User: The target is a bacterial restriction system protein with an Mrr-like N-terminal domain: MTRYDLPDILYKAIKDMGGQTNIIDVCKYVWEKYKTDLQHSGDLFYSWQYDIRWAATELRKSGRMKAAEISPRGIWEIV

The starting antibody Fv, numbered sequentially along each chain, is: VH: QVQLVQSGAEVKKPGSSVKVSCKASGGWDYASHISWVRQAPGQGLEWMGGIDIPDLIANYAQKFQGRVTITADESTSTAYMELSSLRSEDTAVYYCARVDYDPSDYKGIVWGQGTTVTVSS VL: QSVLTQPPSVSEAPRQRVTISCSGSSSDEEYEFVNWYQQLPGKAPKLLIYYYIHRSSGVSDRFSGSKSGTSASLAISGLQSEDEADYYCAAKDIFTWTDVFGGGTQLTVL

Predicted starting complex, target first:
């Protein structure tokens, strides 16, 4: 797993949680589902939650995730 | 190169409030976290709270819950820490620290220069 | 909730090696990681080690970190007078982004 896998992983995680979720809960979901993959991913194991926030920025840039100012505070929502 | 520039020293009376600013010279091109840490004279470092960028979600150490408010202004790339109901034991140097993350390179943590707050009667 | 205990002070001769311990009271959680910071007199803290063992960019390889159970350690080899500083461990919760600092260790190079 590399950091470039995270945008699609994040999108799928938010979708699985009903299309919107709070940030802490989606990070816990990704950890529980991908912990073993993360543990075998070198430096990504130490940086993945920075990278997941970068992935949110990438989803917003591509129009797959709502902008922060549109979503309720602390909520990530897919389009 | 990112730098954090904090507001100047403050002298405050007990019972008042102080608001310290922390400006990021390079802006917020990537997701980051701004932490606030204080150090009383001759004492160790004490984490007060922080704010996640760009989502503007703050969290606080339990000791400061109810007295501290952490905010940010994305248009000026500035974070703020406001501490209310000041007491003499709040006399300290207040630091901001920023975790910057670039997907191509991990940048680590950058500290501001510190802001001295003196609470005296 | 982590409580981090460090020795208040350590000292060692130039060119020798010193180790600074950081003992946790409750953390065996895979969600908490220990960072190490150096604070020179009158200066802001500087990150040395993140996630137990990784040196921050620009940090000399004389500095190393390790983990054993609920304890973390910072080792400094080839001690130099400019290494005289206060050293702090901090536990970071990776989900809430909260930190707890140890009490700090004053290093003297005799």
């Amino acid at each position: 797993m590399t950091r470039y896998d995270l945008p699609d992983i994040l999108y799928k995680a938010i979708k699985d949680m009903g299309g919107q979720t709070n940030i802490i809960d989606v990070c816990k979901y990704v950890w529980e589902k991908y912990k073993t993959d993360l543990q075998h991913s070198g430096d990504l194991f130490y940086s993945w939650q920075y990278d997941i926030r970068w992935a949110a920025t990438e989803l917003r840039k591509s129009g797959r995730m709502k902008a922060a100012e549109i979503s309720p505070r602390g909520i990530w929502e897919i389009v | 190169q990112v730098q954090l520039v904090q507001s100047g020293a403050e002298v405050k009376k007990p019972g008042s409030s102080v608001k310290v600013s922390c400006k990021a010279s390079g802006g917020w091109d990537y997701a980051s976290h701004i932490s606030w840490v204080r150090q009383a004279p001759g004492q160790g470092l004490e984490w007060m709270g922080g704010i996640d960028i760009p989502d503007l979600i703050a969290n606080y150490a339990q000791k400061f819950q109810g007295r501290v408010t952490i905010t940010a202004d994305e248009s000026t790339s500035t974070a703020y820490m406001e501490l209310s109901s000041l007491r003499s034991e709040d006399t300290a140097v207040y630091y901001c620290a920023r975790v910057d993350y670039d997907p191509s390179d991990y940048k680590g943590i950058v500290w501001g220069q510190g802001t001295t707050v003196t609470v005296s009667s | 909730q982590s409580v981090l205990t460090q020795p208040p002070s350590v000292s060692e001769a130039p060119r020798q090696r010193v180790t600074i311990s950081c003992s946790g009271s409750s953390s065996d959680e895979e969600y908490e990681f220990v960072n190490w910071y150096q604070q020179l007199p009158g200066k802001a803290p500087k990150l040395l080690i993140y996630y137990y063992i990784h040196r921050s960019s620009g940090v000399s390889d004389r500095f190393s970190g390790s983990k054993s159970g609920t304890s973390a350690s910072l080792a400094i080899s080839g001690l130099q007078s400019e290494d005289e500083a206060d050293y702090y461990c901090a536990a970071k919760d990776i989900f809430t982004w909260t930190d707890v600092f140890g009490g700090g260790t004053q290093l003297t190079v005799l």

Advisor: Every structure and effect here comes from comparing computed models of the interface, not from measurement.

User: What does heavy-chain L56→A/light-chain Y31→N do?

Advisor: L56 hydrogen-bonds to target R73 through backbone, while Y31 lies against target W31 and hydrogen-bonds to E32. Little change is expected. Alanine keeps the backbone bond, which needs no particular side chain. Asparagine makes no lasting contact, so the tyrosine seems dispensable here.

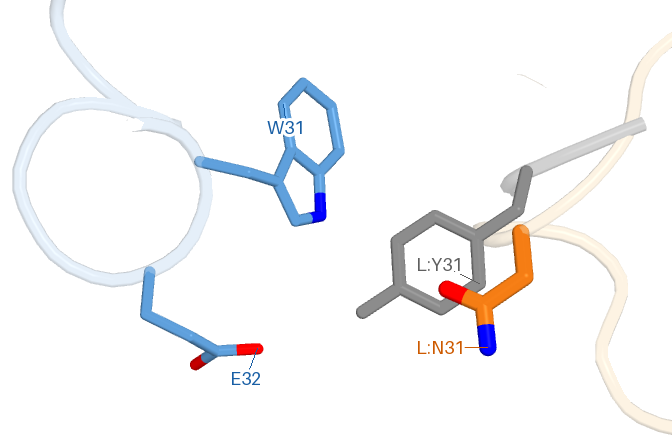
Light-chain Y31→N near target W31 and E32, with the old side chain gray, the new one orange and target residues blue. In every panel, a dashed line is a polar contact in that particular model; the description keeps to bonds found in a majority of the models.

User: And heavy-chain Y106→S/light-chain F95→Y?

Advisor: Y106 rests on target Y50, and F95 nestles among target C27, K28, W31 and W48. The predicted effect is neutral. Serine loses contact and the new tyrosine only grazes K28, but the binder shifts and light-chain W97 reaches target I24, C27 and W48, perhaps compensating.

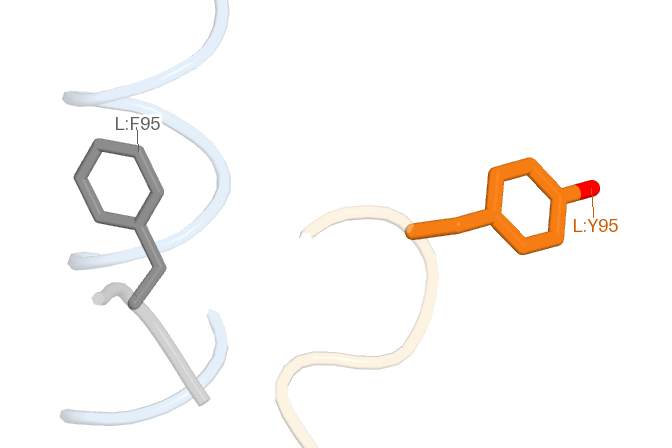
Light-chain F95→Y, with the old binder laid onto the new pose.

User: What about heavy-chain D55→R/light-chain Y31→L?

Advisor: D55 forms a salt bridge with target R60, hydrogen-bonds to W76 and touches I23; Y31 meets target W31 and E32. This is expected to hurt, and no reliable binding mode emerges. Placing arginine beside R60 plausibly turns attraction into repulsion, though the leucine may contribute.

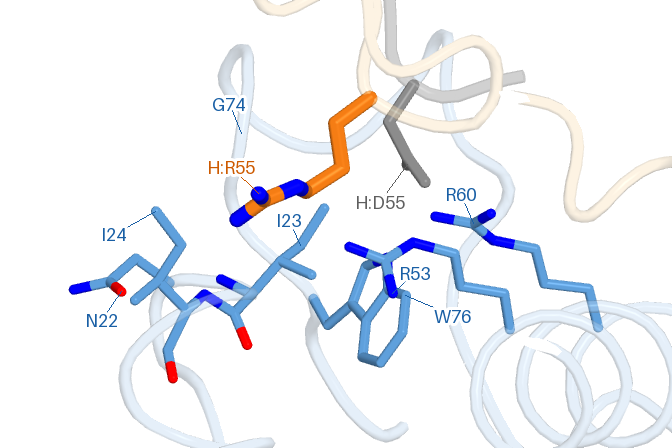
Heavy-chain D55→R laid onto the earlier pose, near target I23, R53, R60 and W76.

User: How does heavy-chain I57→V/light-chain F33→R fare?

Advisor: I57, in CDR-H2, touches target G74, and F33, in CDR-L1, touches target F45. The pair is expected to help and becomes the incumbent. Valine now leans on R73, arginine skims W31 and F45, and light-chain E30 gains a hydrogen bond to target W31. These modest changes do not clearly explain the gain.

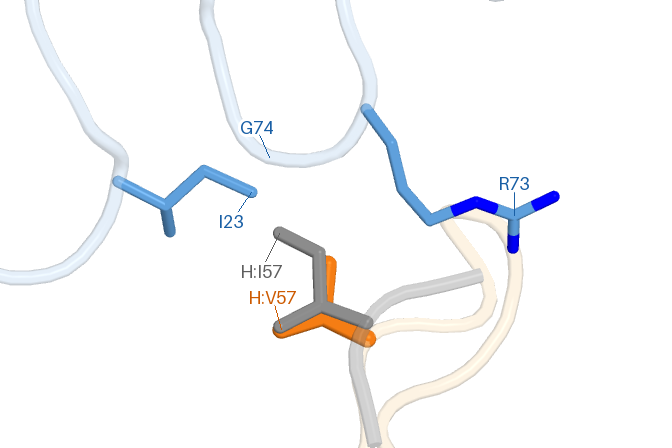
Heavy-chain I57→V beside target I23, R73 and G74.

User: From there, heavy-chain Y101→S/light-chain T96→S?

Advisor: Y101, in CDR-H3, contacts target S47 and hydrogen-bonds to D51, while T96 just brushes target I24. The variant is expected to hurt. Serine 101 touches Y50 instead, and position 96 behaves as before, so losing the tyrosine's reach is the likelier cause.

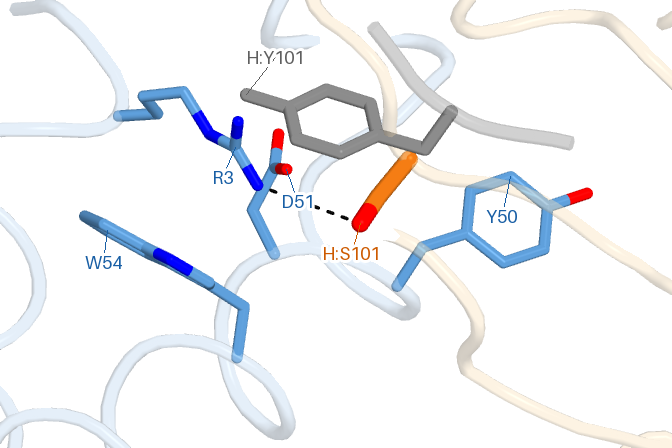
Heavy-chain Y101→S near target R3, Y50, D51 and W54, with the old binder laid onto the new pose.

User: What happens with light-chain Y31→E/W97→L?

Advisor: Y31 still meets target W31 and E32, and W97, in CDR-L3, covers target Y50 and R53. This is expected to help greatly, and both substitutions carry forward. Glutamate hydrogen-bonds to W31 in place of light-chain E30, despite the like charge of E32 nearby. Leucine contacts Q49, Y50 and R53, while the heavy chain gains contacts with target R3, W54 and A68. The smaller leucine may let the Fv settle better, but neither substitution can be credited alone.

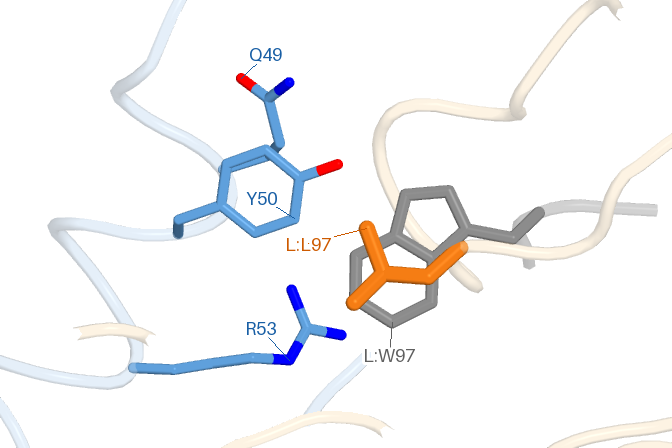
Light-chain W97→L against target Q49, Y50 and R53.

User: And heavy-chain D55→S/light-chain F95→M?

Advisor: D55 holds target R60 and W76. F95 fills its patch of target C27, K28, W31 and W48 and now has a backbone hydrogen bond to R53. Replacing them is expected to hurt badly. The docking becomes uncertain, possibly because a salt bridge and an aromatic ring disappear together.

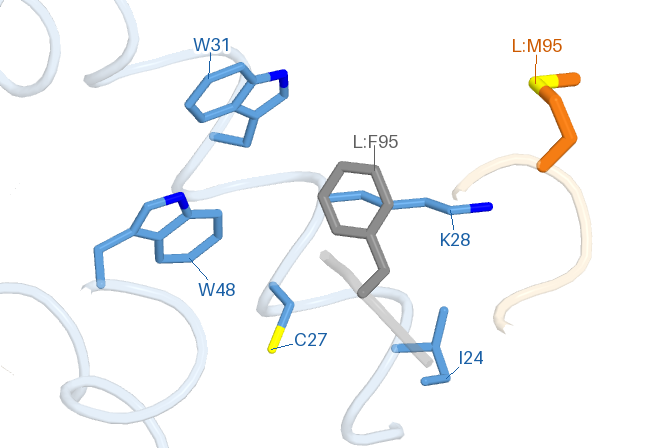
Light-chain F95→M laid onto the earlier pose, among target I24, C27, K28, W31 and W48.

User: What about light-chain F95→L/L97→V?

Advisor: F95 occupies that same patch, and L97 spans target Q49, Y50 and R53. This too is expected to hurt severely, with no dependable pose. Both residues stay hydrophobic but shrink, suggesting that size and shape matter in CDR-L3.

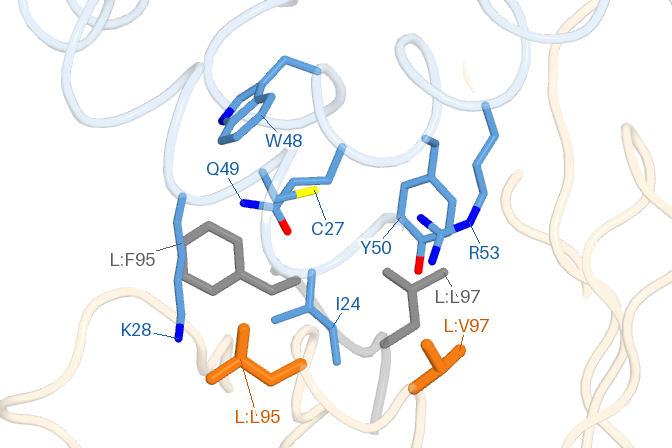
Light-chain F95→L/L97→V with target C27, K28, W48, Q49, Y50 and R53.

User: How about heavy-chain D52→V/light-chain F95→G?

Advisor: D52, in CDR-H2, forms a salt bridge with target R53, and F95 sits against target W31 and W48. The pair is expected to hurt heavily. No convincing complex is predicted, probably because valine cannot pair with arginine and glycine leaves the hydrophobic patch bare.

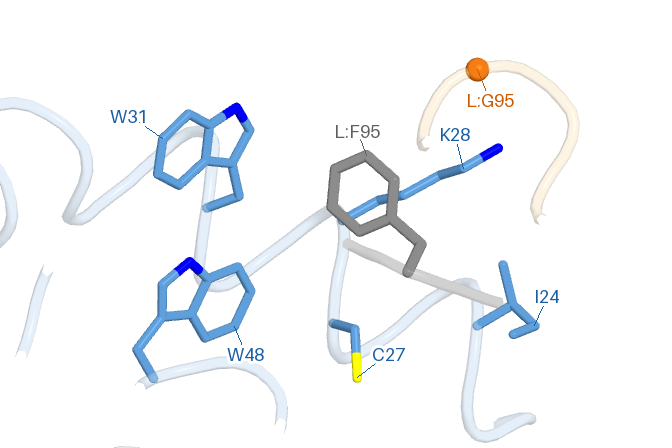
Light-chain F95→G laid onto the earlier pose, near target C27, K28, W31 and W48.

User: What does heavy-chain A31→N/P103→K do?

Advisor: A31, in CDR-H1, scarcely reaches target R53 and T57. P103, in CDR-H3, touches target R3 and W54, with a backbone hydrogen bond to R3. The variant is expected to help and becomes the incumbent. Asparagine hydrogen-bonds to T57 and the R53 backbone, while lysine keeps the R3 bond. Heavy-chain Y30 and Y101 also gain contacts with target T57 and R3, respectively. The added polar bonds are a plausible reason, though the two effects cannot be separated.

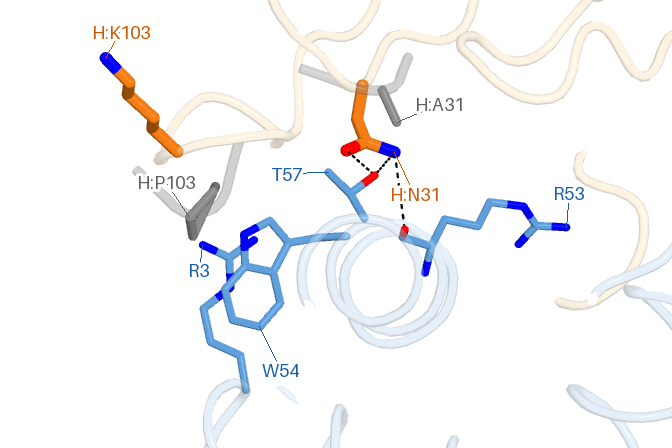
Heavy-chain A31→N/P103→K beside target R3, R53, W54 and T57.

User: And heavy-chain V57→E/light-chain L97→F?

Advisor: V57 lightly touches target I23, R73 and G74; L97 lies along target Q49, Y50 and R53. These substitutions are expected to hurt. Glutamate bonds to the G74 backbone and phenylalanine keeps leucine's partners, but heavy-chain Y101 loses target R3 and light-chain I94 loses target W48. The larger ring may disturb the fit.

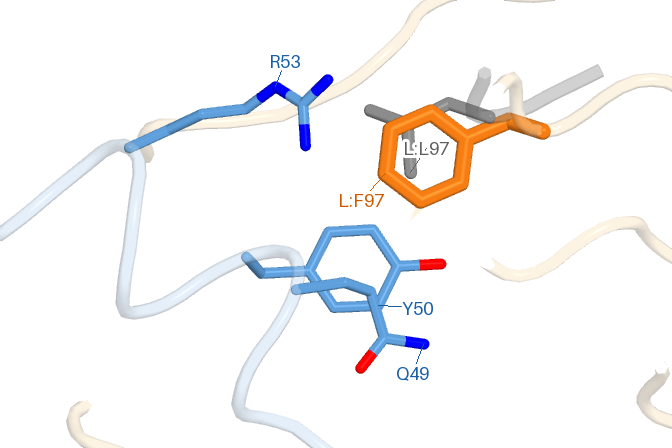
Light-chain L97→F against target Q49, Y50 and R53.

User: What about heavy-chain D52→K/light-chain Y51→D?

Advisor: D52 pairs with target R53, and Y51, in CDR-L2, rests on target Y46 and S47. The change is expected to hurt sharply, leaving the pose unresolved. Lysine would likely repel R53, and aspartate cannot replace a ring's packing.

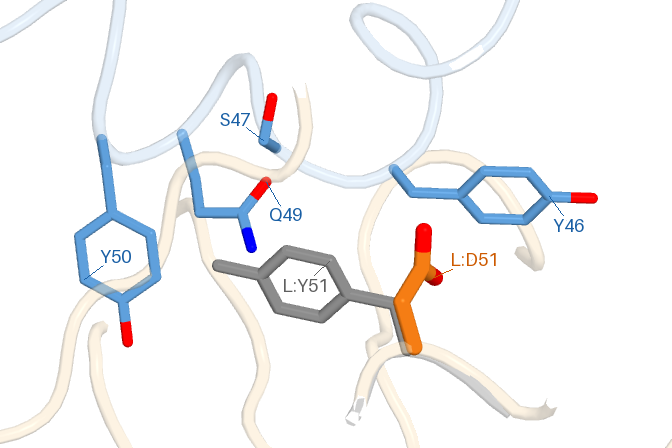
Light-chain Y51→D laid onto the earlier pose, near target Y46, S47, Q49 and Y50.

User: How does heavy-chain D105→R/light-chain E30→D compare?

Advisor: D105 has no stable partner, while E30 forms a salt bridge with target K35. It is expected to make little difference, so the incumbent stays. Arginine forms a salt bridge with target D51 but approaches the positive R3, which heavy-chain K103 releases. The shorter aspartate trades K35 for F45. Gains and losses may cancel.

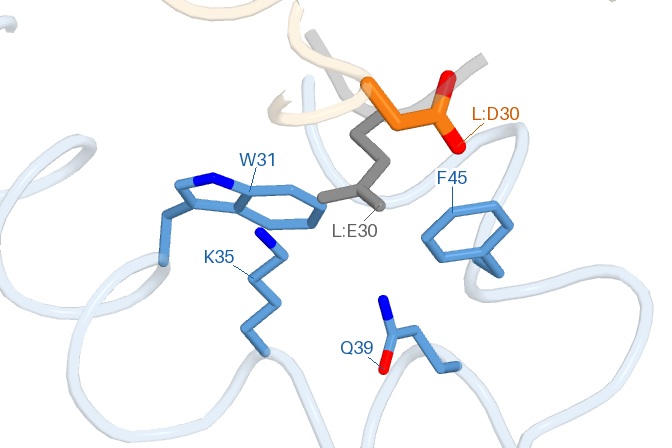
Light-chain E30→D near target W31, K35, Q39 and F45.

User: And heavy-chain D102→E/S104→Y?

Advisor: Both sit in CDR-H3 and graze target R3, with D102 also brushing W54. No real change is expected. Glutamate pairs with target K61 but nears the negative E58, and tyrosine lies against R3 and D51. K103 again loses its R3 bond, perhaps offsetting the additions.

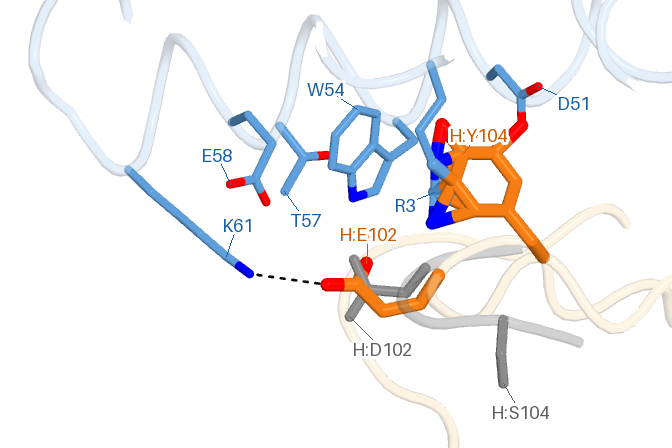
Heavy-chain D102→E/S104→Y with target R3, D51, W54, E58 and K61.

User: What happens with heavy-chain P54→Q/D55→V?

Advisor: P54 makes glancing contact with target T57, R60 and A68, while D55 binds R60 and W76. The pair is expected to hurt considerably. Glutamine hydrogen-bonds to T57, R60 and the R53 backbone, but valine merely touches I23 and G74. Neutral hydrogen bonds apparently cannot replace the aspartate's interactions, although removing proline may also loosen the loop.

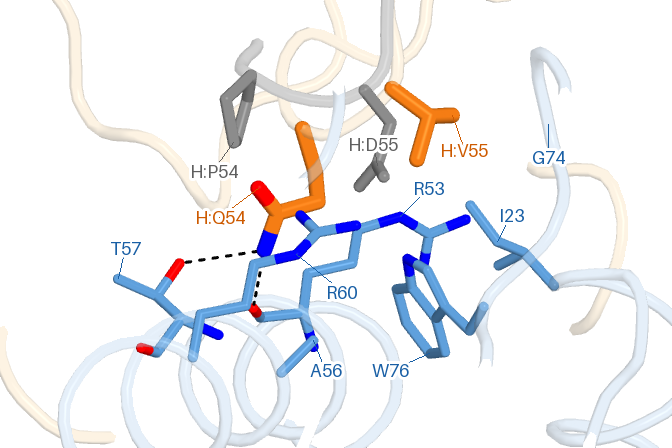
Heavy-chain P54→Q/D55→V near target I23, R53, T57, R60, G74 and W76.

User: How about heavy-chain Y106→N/light-chain L97→Y?

Advisor: Y106 lies on target S47 and Y50, and L97 on target Q49, Y50 and R53. This is expected to hurt a great deal. Asparagine loses contact. Tyrosine hydrogen-bonds to R53 and the Q49 backbone, yet light-chain F95 loses its bond to R53 and heavy-chain K103 its bond to target R3. Since serine at 106 is tolerated in an earlier, shifted pose, bulk at 97 is a reasonable suspect.

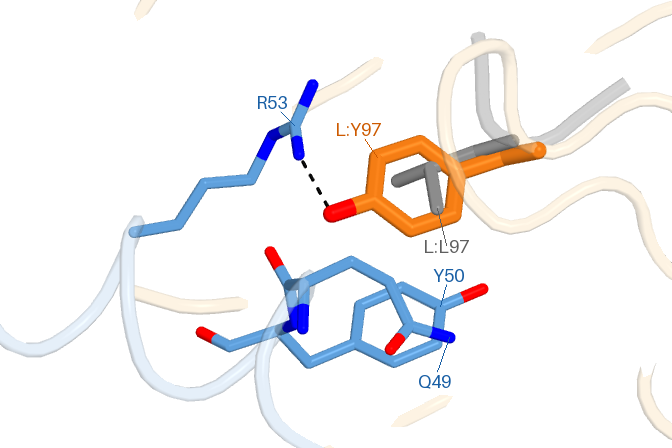
Light-chain L97→Y against target Q49, Y50 and R53.

User: And heavy-chain D52→P/light-chain T96→I?

Advisor: D52 holds its salt bridge with target R53, and T96 just reaches target I24. The variant is expected to hurt substantially. Isoleucine sits against I24 and proline against R53, but heavy-chain D55 swings to R53, abandoning R60 and W76. Heavy-chain N31 also loses target T57. One aspartate seemingly cannot serve both arginines.

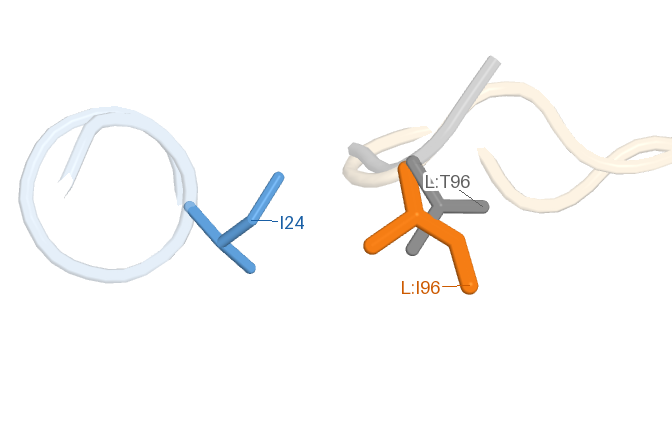
Light-chain T96→I beside target I24.

User: Which design comes out best, and what does this target want?

Advisor: The best combines heavy-chain A31→N/I57→V/P103→K with light-chain Y31→E/F33→R/W97→L. It has a confidently modelled interface and is predicted to bind far better than the start: VH: QVQLVQSGAEVKKPGSSVKVSCKASGGWDYNSHISWVRQAPGQGLEWMGGIDIPDLVANYAQKFQGRVTITADESTSTAYMELSSLRSEDTAVYYCARVDYDKSDYKGIVWGQGTTVTVSS VL: QSVLTQPPSVSEAPRQRVTISCSGSSSDEEEERVNWYQQLPGKAPKLLIYYYIHRSSGVSDRFSGSKSGTSASLAISGLQSEDEADYYCAAKDIFTLTDVFGGGTQLTVL

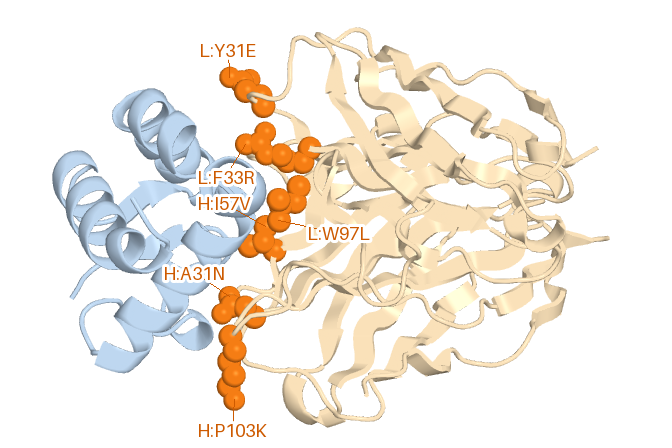
The final complex, target pale blue and binder pale orange, with side chains that differ from the start as orange spheres.

The predictions favor aspartates at heavy-chain 52 and 55, facing target R53 and R60. They favor phenylalanine at light-chain 95 against target C27, K28, W31 and W48, and a medium-sized leucine at light-chain 97 along Q49, Y50 and R53. Tyrosines at heavy-chain 101 and light-chain 51 cover target Y50 and Y46, respectively. Around these, polar side chains supply hydrogen bonds: heavy-chain N31 to target T57, light-chain E31 to target W31, and light-chain R33 to the backbone of target F45 and Y46.

Because substitutions come in pairs, individual roles remain inferences. Still, the predictions argue against neutralizing or reversing either aspartate, removing the ring at light-chain 95, and shrinking or enlarging light-chain L97. Extra contacts offer little expected benefit when they displace existing ones.